# A nanobody against a Corynebacterium DUF3107 family protein

The starting design was a nanobody that met its target, a DUF3107 family protein from Corynebacterium, along a strand and a loop. All structures and binding outcomes here were computed predictions, and none was measured in an experiment.

Target sequence: MSVDIKIGFVGSQRELAIASREERDALNNKISAALTADGESVLELDDTVGHRYLIRTSRIAWVEVGEGHSRQVGFIGN

Starting nanobody: QVKLQESGGGLVQPGGSLRLSCASSVPLSSLDAMGWYRQAPGKQRELVAGIYSDGSTKYADSVKGRFTISRDDAKNTVFLQMNSLTTEDTAVYYCNAIEPRGGASFSYWGQGTQVTVSS

A model of the two together, with the target as the first chain:
């Protein structure tokens, strides 16, 4: 099972969704630490196929951590 | 990166029809899916209809049989044909696109178009 991470960006109409193999609690802790860090900081996330995402925390507006889906495209409200 | 522009909203009487359009700044072949969400005042945004790159479609139960989603790859545009409209269809309709990035994806939203069904 993967954990879905959805990230909204400041001043942008786009969202990034990442499927992660990390444990939900570990992800919550890492994300919370990155969002509360002083100054310039980078949130690092790995997806299930080996890509690493380096995200400048000053550009993050919000993060959602949720249960993954079997399809890559996650339309809400089947 | 992906810009979405909705059009076709407006005021219509119950029982009427509207067709919404969503133009994409990129080829639809570069997207996993496009779709329409709507949000009425005081309610959560809900999926209305989606169309995947393989042509398969998905509809909310409340719109099945009345709404049809389609795509025109040559125009980089997705359409939502809305028939038999009721006042409960009144909402802002948002276009959404999913751009794949391996084990991740970007989701893009348009600014929305108002649909008002009123006598």
């Amino acid at each position: 099972m993967s954990v879905d991470i959805k990230i909204g960006f400041v001043g942008s109409q786009r969202e990034l969704a990442i499927a992660s193999r990390e444990e939900r609690d570990a992800l919550n802790n890492k994300i919370s630490a990155a969002l509360t860090a002083d100054g310039e900081s980078v949130l690092e996330l790995d997806d299930t196929v080996g890509h690493r995402y380096l995200i400048r925390t000053s550009r993050i507006a919000w993060v959602e951590v949720g249960e993954g889906h079997s399809r890559q495209v996650g339309f809400i409200g089947n | 990166q992906v810009k979405l522009q909705e059009s076709g909203g407006g005021l219509v009487q119950p029982g009427g029809s509207l067709r919404l359009s969503c133009a994409s700044s990129v080829p639809l072949s570069s997207l996993d899916a496009m779709g329409w969400y709507r949000q009425a005042p005081g309610k959560q945004r809900e999926l209305v209809a989606g169309i995947y790159s393989d042509g398969s479609t998905k509809y909310a139960d409340s719109v099945k049989g009345r709404f049809t989603i389609s795509r025109d790859d040559a125009k980089n545009t997705v359409f939502l044909q809305m028939n038999s409209l009721t006042t409960e269809d009144t909402a802002v309709y948002y276009c959404n696109a999913i751009e794949p990035r391996g084990g991740a994806s970007f989701s893009y939203w348009g600014q929305g178009t108002q649909v008002t069904v009123s006598s």

Numbering runs sequentially along each chain rather than by an antibody scheme, and residues belong to the nanobody unless marked as the target's.

CDR3 lay alongside a target strand, with Gly103, Ser105, Ser107 and framework Trp109 pairing their backbones with target Ala19, Ala17, Glu15 and Gln13, respectively. Between them, Ala104, Phe106 and Tyr108 supplied side-chain packing. At the loop, Ala33, Tyr37, Leu47 and Tyr52 gathered around target Phe75.

## CDR3 and the target strand

The first candidate carried Ser107→Ile, replacing a serine that held target Glu15 through its backbone. It was expected to be a much stronger binder and became the incumbent, the design on which further changes were built. Isoleucine kept the hydrogen bond and packed against target Lys6, Glu15, Ala17 and Gly74, probably filling space between strand and loop.

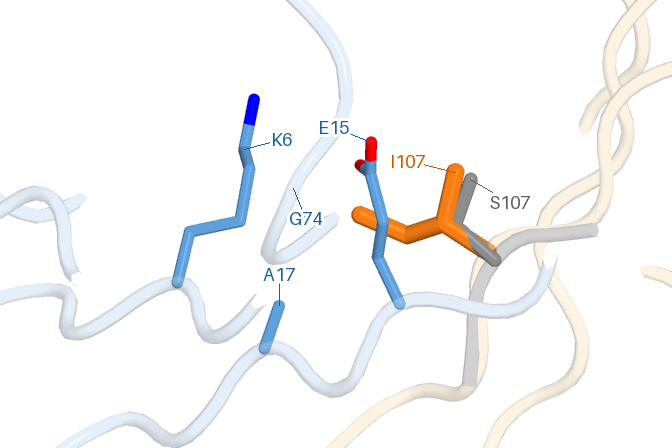
Ser107→Ile, with the old side chain gray, the new one orange, and target Lys6, Glu15, Ala17 and Gly74 blue. Dashes in these pictures mark polar contacts in a single prediction; only those that persist from model to model count as bonds in the text.

Phe106→Leu removed a ring that rested on target Arg14 and Leu16. Predicted binding was about the same, and the incumbent stayed. Leucine reached both residues, apparently an adequate substitute, although Ile107 lost contact with target Ala17.

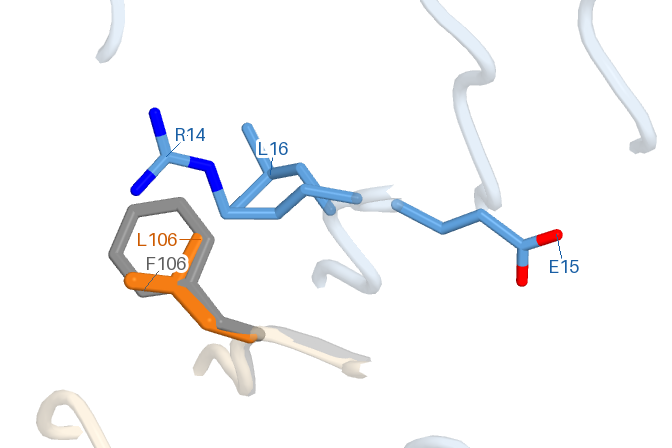
Phe106→Leu beside target Arg14, Glu15 and Leu16.

Gly102→Ser/Gly103→Ile replaced two glycines, the first grazing target Val49 and the second hydrogen bonding to target Ala19 and Asp47. A much weaker binder was expected. The nanobody could not be placed reliably, perhaps because CDR3 needed glycine's small size or flexibility here.

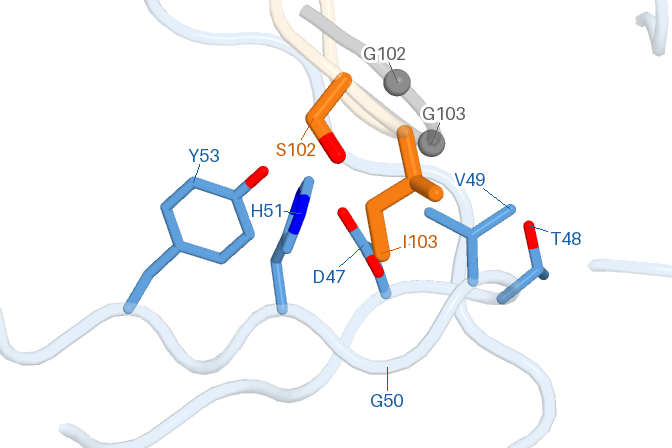
Gly102→Ser/Gly103→Ile laid onto the incumbent's pose, near target Asp47, Val49 and Tyr53.

Tyr52→Pro/Gly103→Leu changed the same Gly103, along with a CDR2 ring touching target Gln72 and Phe75. This candidate was also expected to be a far weaker binder. No dependable pose emerged, and either the missing ring or crowding at 103 could have been responsible.

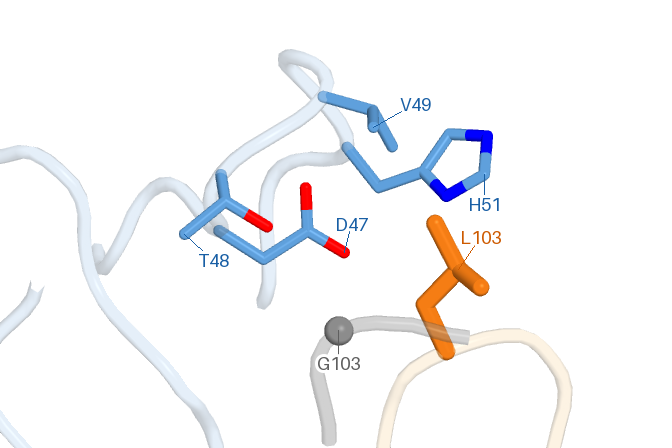
Gly103→Leu near target Asp47, Thr48, Val49 and His51.

Phe106→Trp/Tyr108→Thr altered two rings that lay against target Arg14, the first also meeting target Leu16. Expected to be a stronger binder, it became the incumbent. Tryptophan added target Phe9 and Glu15 to the contacts at 106, while threonine only brushed target Gln13 and Arg14. Glu99 gained a salt bridge to that arginine, and Ile107 lost target Ala17. The broader ring plausibly helped, though neither change was tried alone.

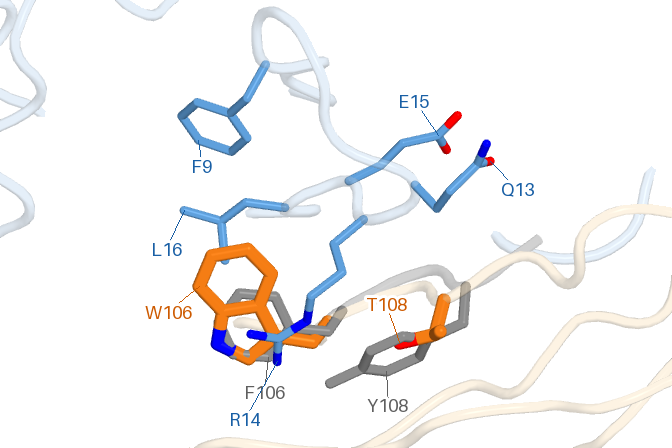
Phe106→Trp/Tyr108→Thr with target Phe9, Gln13, Arg14 and Leu16.

In Asn96→Gln/Ile107→Tyr, the asparagine had skimmed target Gly74 and the isoleucine had packed against target Lys6 and Glu15. The result was expected to be a comparable binder and was not retained. Gln96 scarcely reached target Phe75. Tyr107 kept the backbone pairing, met target Lys6 and Ala17, and hydrogen bonded to the backbone of target Gly74, while Gln1 bonded to target Arg14. The new polar bonds may only have repaid the cost of displacing water.

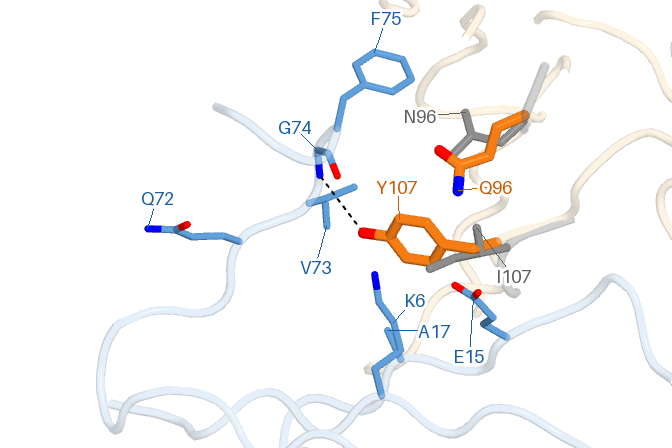
Asn96→Gln/Ile107→Tyr among target Lys6, Ala17, Gly74 and Phe75.

Ser53→Asp/Trp106→His replaced a serine with no steady partner and the tryptophan spanning target Phe9, Arg14, Glu15 and Leu16. The expectation was a much weaker binder. Asp53 found no partner either, and histidine only grazed target Glu15 and Leu16, suggesting that the smaller, more polar ring covered this patch poorly.

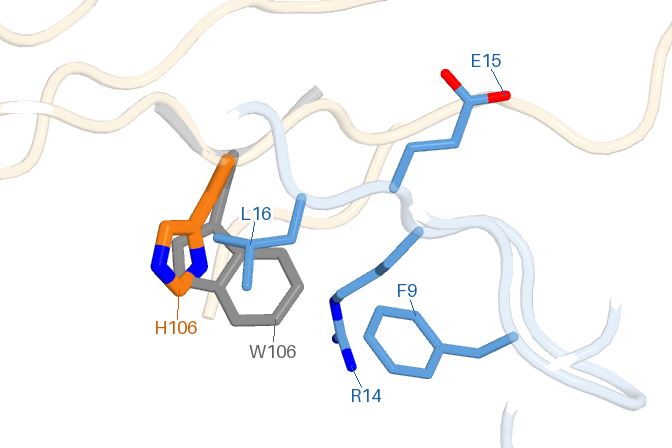
Trp106→His opposite target Phe9, Arg14, Glu15 and Leu16.

Gly103→Val changed only the glycine bonded to target Ala19 and Asp47. It was expected to yield a weaker binder. Valine leaned on target Asp47 and Val49 but made neither backbone bond, and the added packing apparently did not compensate.

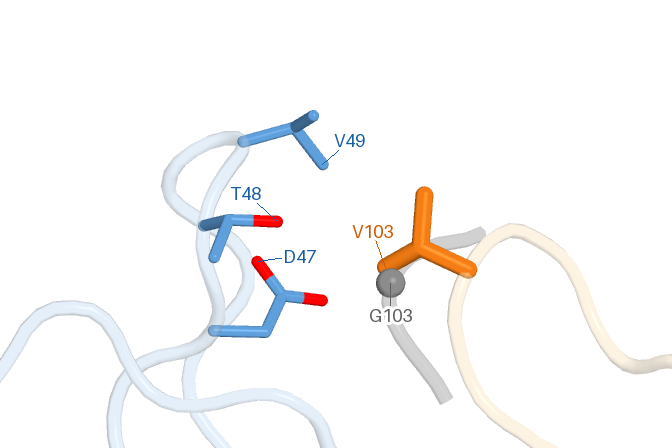
Gly103→Val beside target Asp47, Thr48 and Val49.

## CDR2, CDR3 and the target loops

Tyr52→Phe/Ser105→Ala removed two hydroxyls, from a ring against target Arg71 and Phe75 and a serine paired with target Ala17. This candidate was expected to be a stronger binder, and both changes were carried forward. Phe52 added target Gln72, Ala105 kept its pairing and gained target Val73, and Tyr37 packed against target Ile76. Less polar side chains may have let the loop settle closer, with the credit unresolved between them.

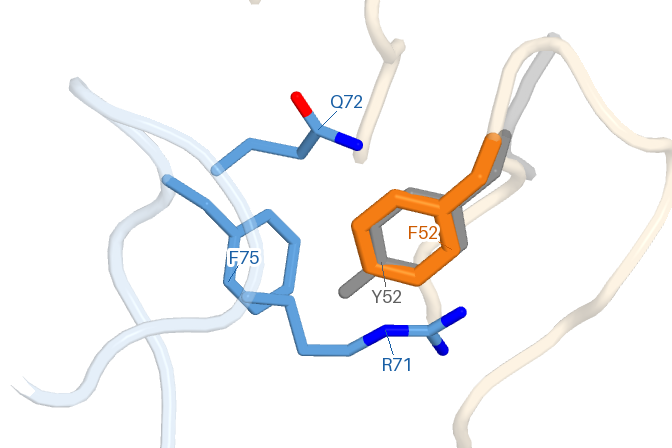
Tyr52→Phe against target Arg71, Gln72 and Phe75.

Asp54→Thr/Gly103→Arg exchanged an aspartate lightly touching target Arg71 and the glycine bonded to target Ala19 and Asp47. A far weaker binder was predicted. Thr54 had no stable contact, and Arg103 met only target Val49, without the backbone bonds. Asp32 and Leu47 also lost their loop contacts, so the disturbance seemed to spread.

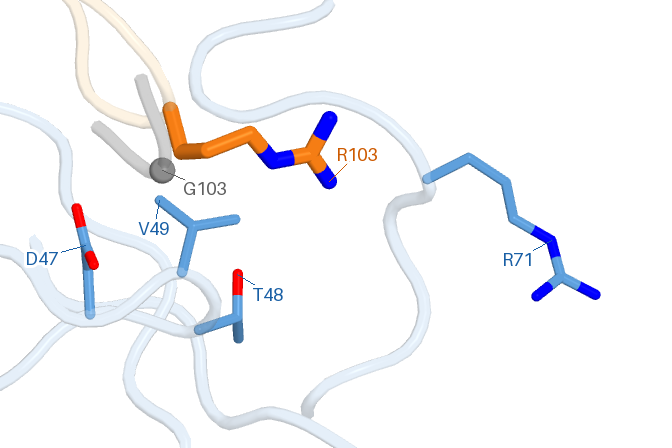
Gly103→Arg near target Asp47, Val49 and Arg71.

Ser56→Arg/Ala105→Pro replaced a hydrogen-bond partner of target Arg71 and the alanine contacting target Ala17 and Val73. The pair was expected to make a much weaker binder, and its placement was uncertain. Proline lacks the amide hydrogen used in strand pairing, and arginine could have repelled target Arg71, so either was a plausible cause.

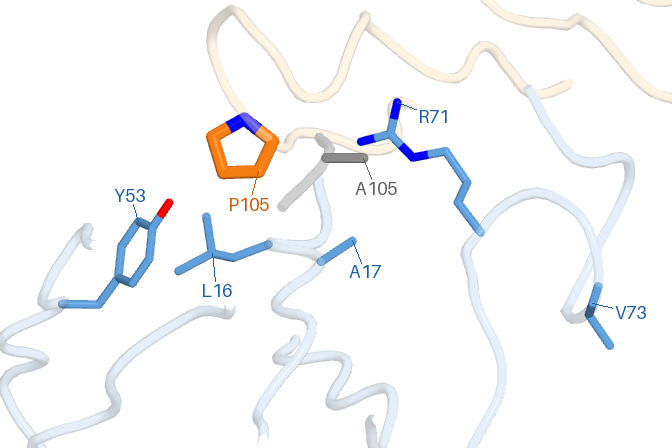
Ala105→Pro near target Leu16, Ala17 and Val73.

Phe52→Tyr/Trp106→Phe restored two starting residues, where the incumbent touched target Arg71, Gln72 and Phe75 and the patch around target Phe9. This was expected to be a weaker binder. Phe106 retained only target Arg14 and Leu16. Tyr52 met target Phe75 and Ile76 and bonded to the latter's backbone, a bond Tyr37 lost. Both reduced coverage and rearranged loop contacts may have contributed.

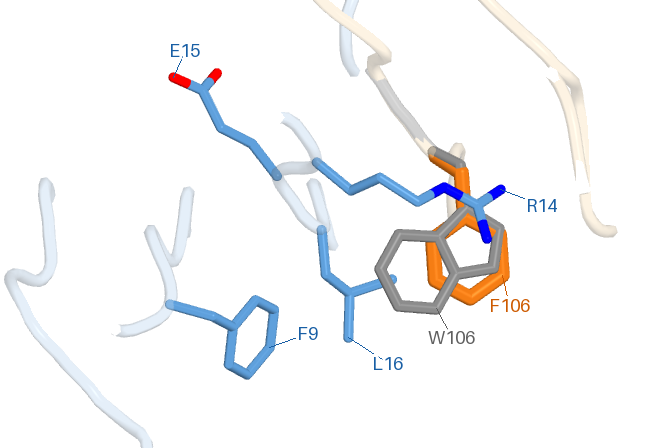
Trp106→Phe with target Phe9, Arg14, Glu15 and Leu16.

Phe52→Asp/Asp54→Tyr changed that same loop-facing phenylalanine and the aspartate at the edge of target Arg71. Again a weaker binder was expected. Asp52 hardly met target Phe75, Tyr54 made no lasting contact, and Ser56 lost its bond to target Arg71. A ring at 54 apparently could not stand in for one at 52.

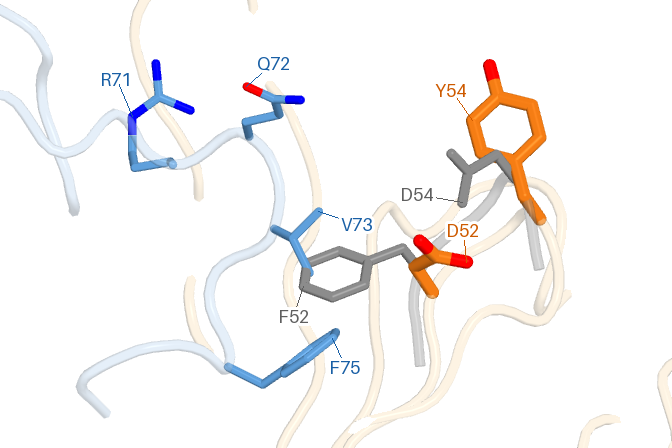
Phe52→Asp/Asp54→Tyr near target Arg71, Gln72 and Phe75.

Lys58→Glu reversed the charge of a residue hydrogen bonded to the backbone of target Asn78. Expected to be neither a stronger nor a weaker binder, it left the incumbent in place. Glutamate also bonded to that backbone, suggesting that charge mattered little here.

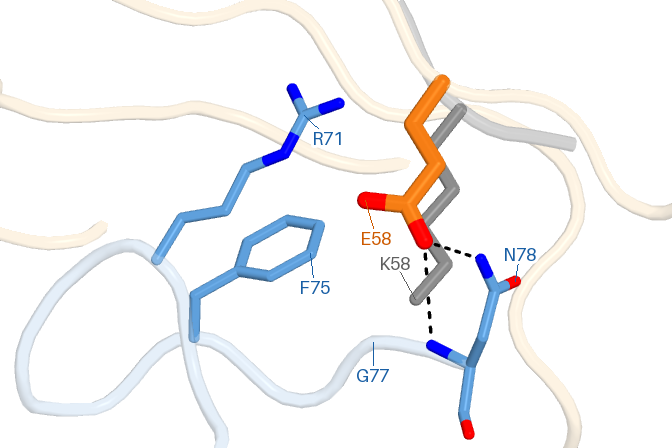
Lys58→Glu beside target Gly77 and Asn78.

Asp32→Gly/Ile98→Leu altered residues resting on target Gln72 and Phe75, respectively. Predicted binding was essentially unchanged, and neither change was kept. Glycine nearly lost contact, while leucine reached target Gln72, Gly74 and Phe75, so the effects may have cancelled.

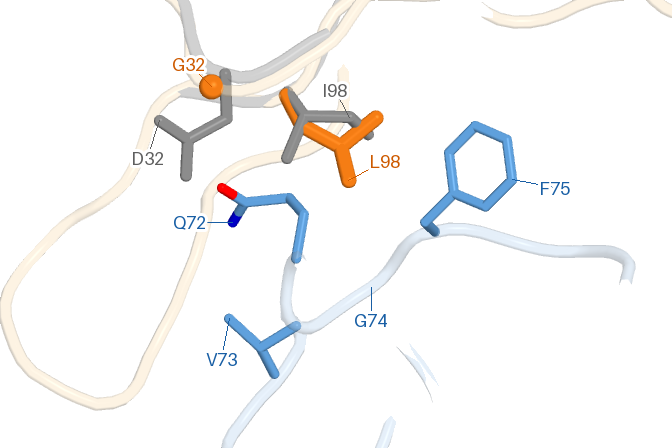
Asp32→Gly/Ile98→Leu along target Gln72, Gly74 and Phe75.

## Side chains along the paired strand

Ala105→Val enlarged the residue paired with target Ala17 and touching target Val73. A weaker binder was the expected result. Valine kept both contacts, but Tyr37, Leu47 and Phe52 each lost an interaction with the target loop, which its branched side chain may have nudged aside.

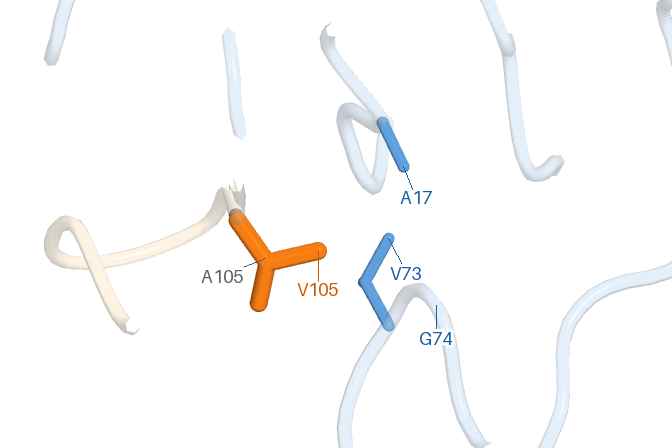
Ala105→Val beside target Ala17, Val73 and Gly74.

Ala104→Leu lengthened a side chain seated against target Ile18 and Tyr53. The candidate was expected to be a much weaker binder. Leucine additionally reached target Leu16, but Gly103 lost its bond to target Asp47, and Lys58 its bond to target Asn78. The extra bulk probably shifted the nanobody.

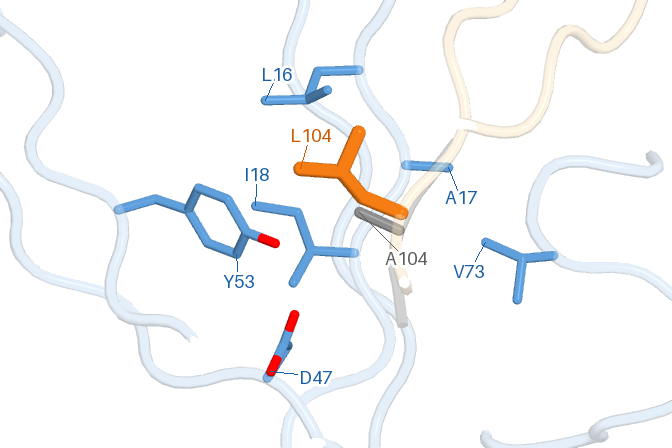
Ala104→Leu among target Leu16, Ile18, Asp47 and Tyr53.

Ala104→Met/Trp106→Leu changed that alanine together with the tryptophan covering target Phe9 and Arg14 through Leu16. It too was expected to be a far weaker binder. Methionine touched the same residues as Leu104 had, while Leu106 held only target Arg14. Crowding at one site and lost coverage at the other were both plausible.

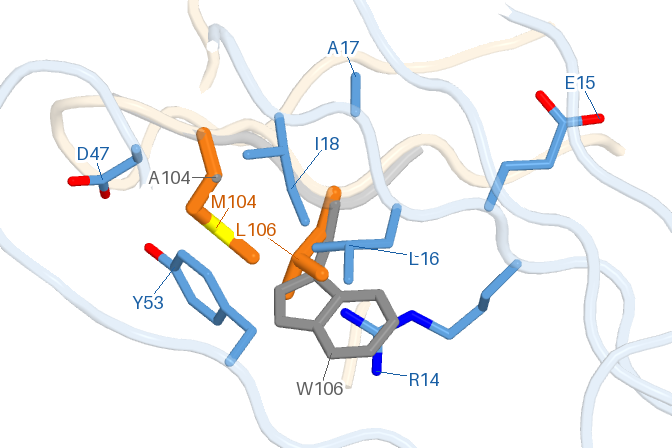
Ala104→Met/Trp106→Leu with target Arg14, Leu16, Ile18 and Tyr53.

Ile107→Gly/Thr108→Tyr replaced the isoleucine contacting target Lys6, Glu15, Ala17 and Gly74 and the threonine brushing target Gln13 and Arg14. The prediction was for a much weaker binder. Glycine preserved only the backbone bond, and tyrosine's renewed packing against target Arg14 seemingly could not offset the loss.

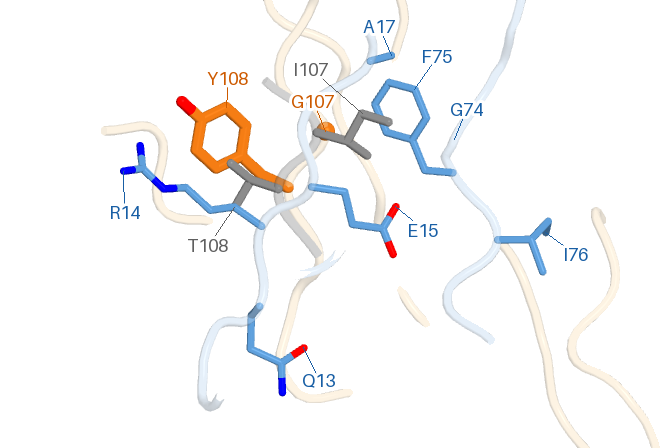
Ile107→Gly/Thr108→Tyr near target Arg14, Glu15, Ala17 and Gly74.

## The whole interface

The best design carried Tyr52→Phe/Ser105→Ala/Phe106→Trp/Ser107→Ile/Tyr108→Thr. It was expected to be a much stronger binder than the start, and its interface was modelled with confidence.

Final nanobody: QVKLQESGGGLVQPGGSLRLSCASSVPLSSLDAMGWYRQAPGKQRELVAGIFSDGSTKYADSVKGRFTISRDDAKNTVFLQMNSLTTEDTAVYYCNAIEPRGGAAWITWGQGTQVTVSS

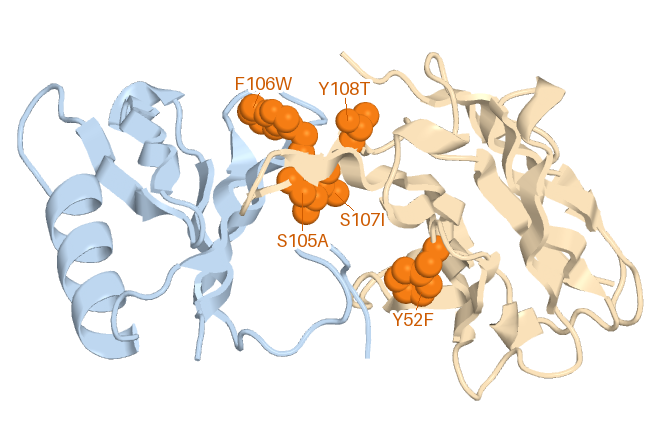
The final complex, with the target pale blue, the nanobody pale orange and side chains that differ from the start as orange spheres.

The predictions favored a CDR3 backbone paired along target Gln13 to Ala19, with small residues followed by large ones: glycine at 103, alanine at 104 and 105, tryptophan at 106 and isoleucine at 107. Ile107 had the clearest support, as a single change, though tyrosine there appeared tolerable. Trp106, which reached target Phe9, arrived together with Thr108, and Ala105 together with Phe52.

At the target loop, they favored phenylalanine at 52, joining Leu47 and Ile98 around target Phe75, and accepted either charge at 58. They disfavored every candidate that replaced Gly103, enlarged Ala104 or Ala105, shrank Trp106, stripped the side chain from 107 or removed the ring at 52. Extra packing brought no predicted benefit where it cost the backbone bonds of CDR3.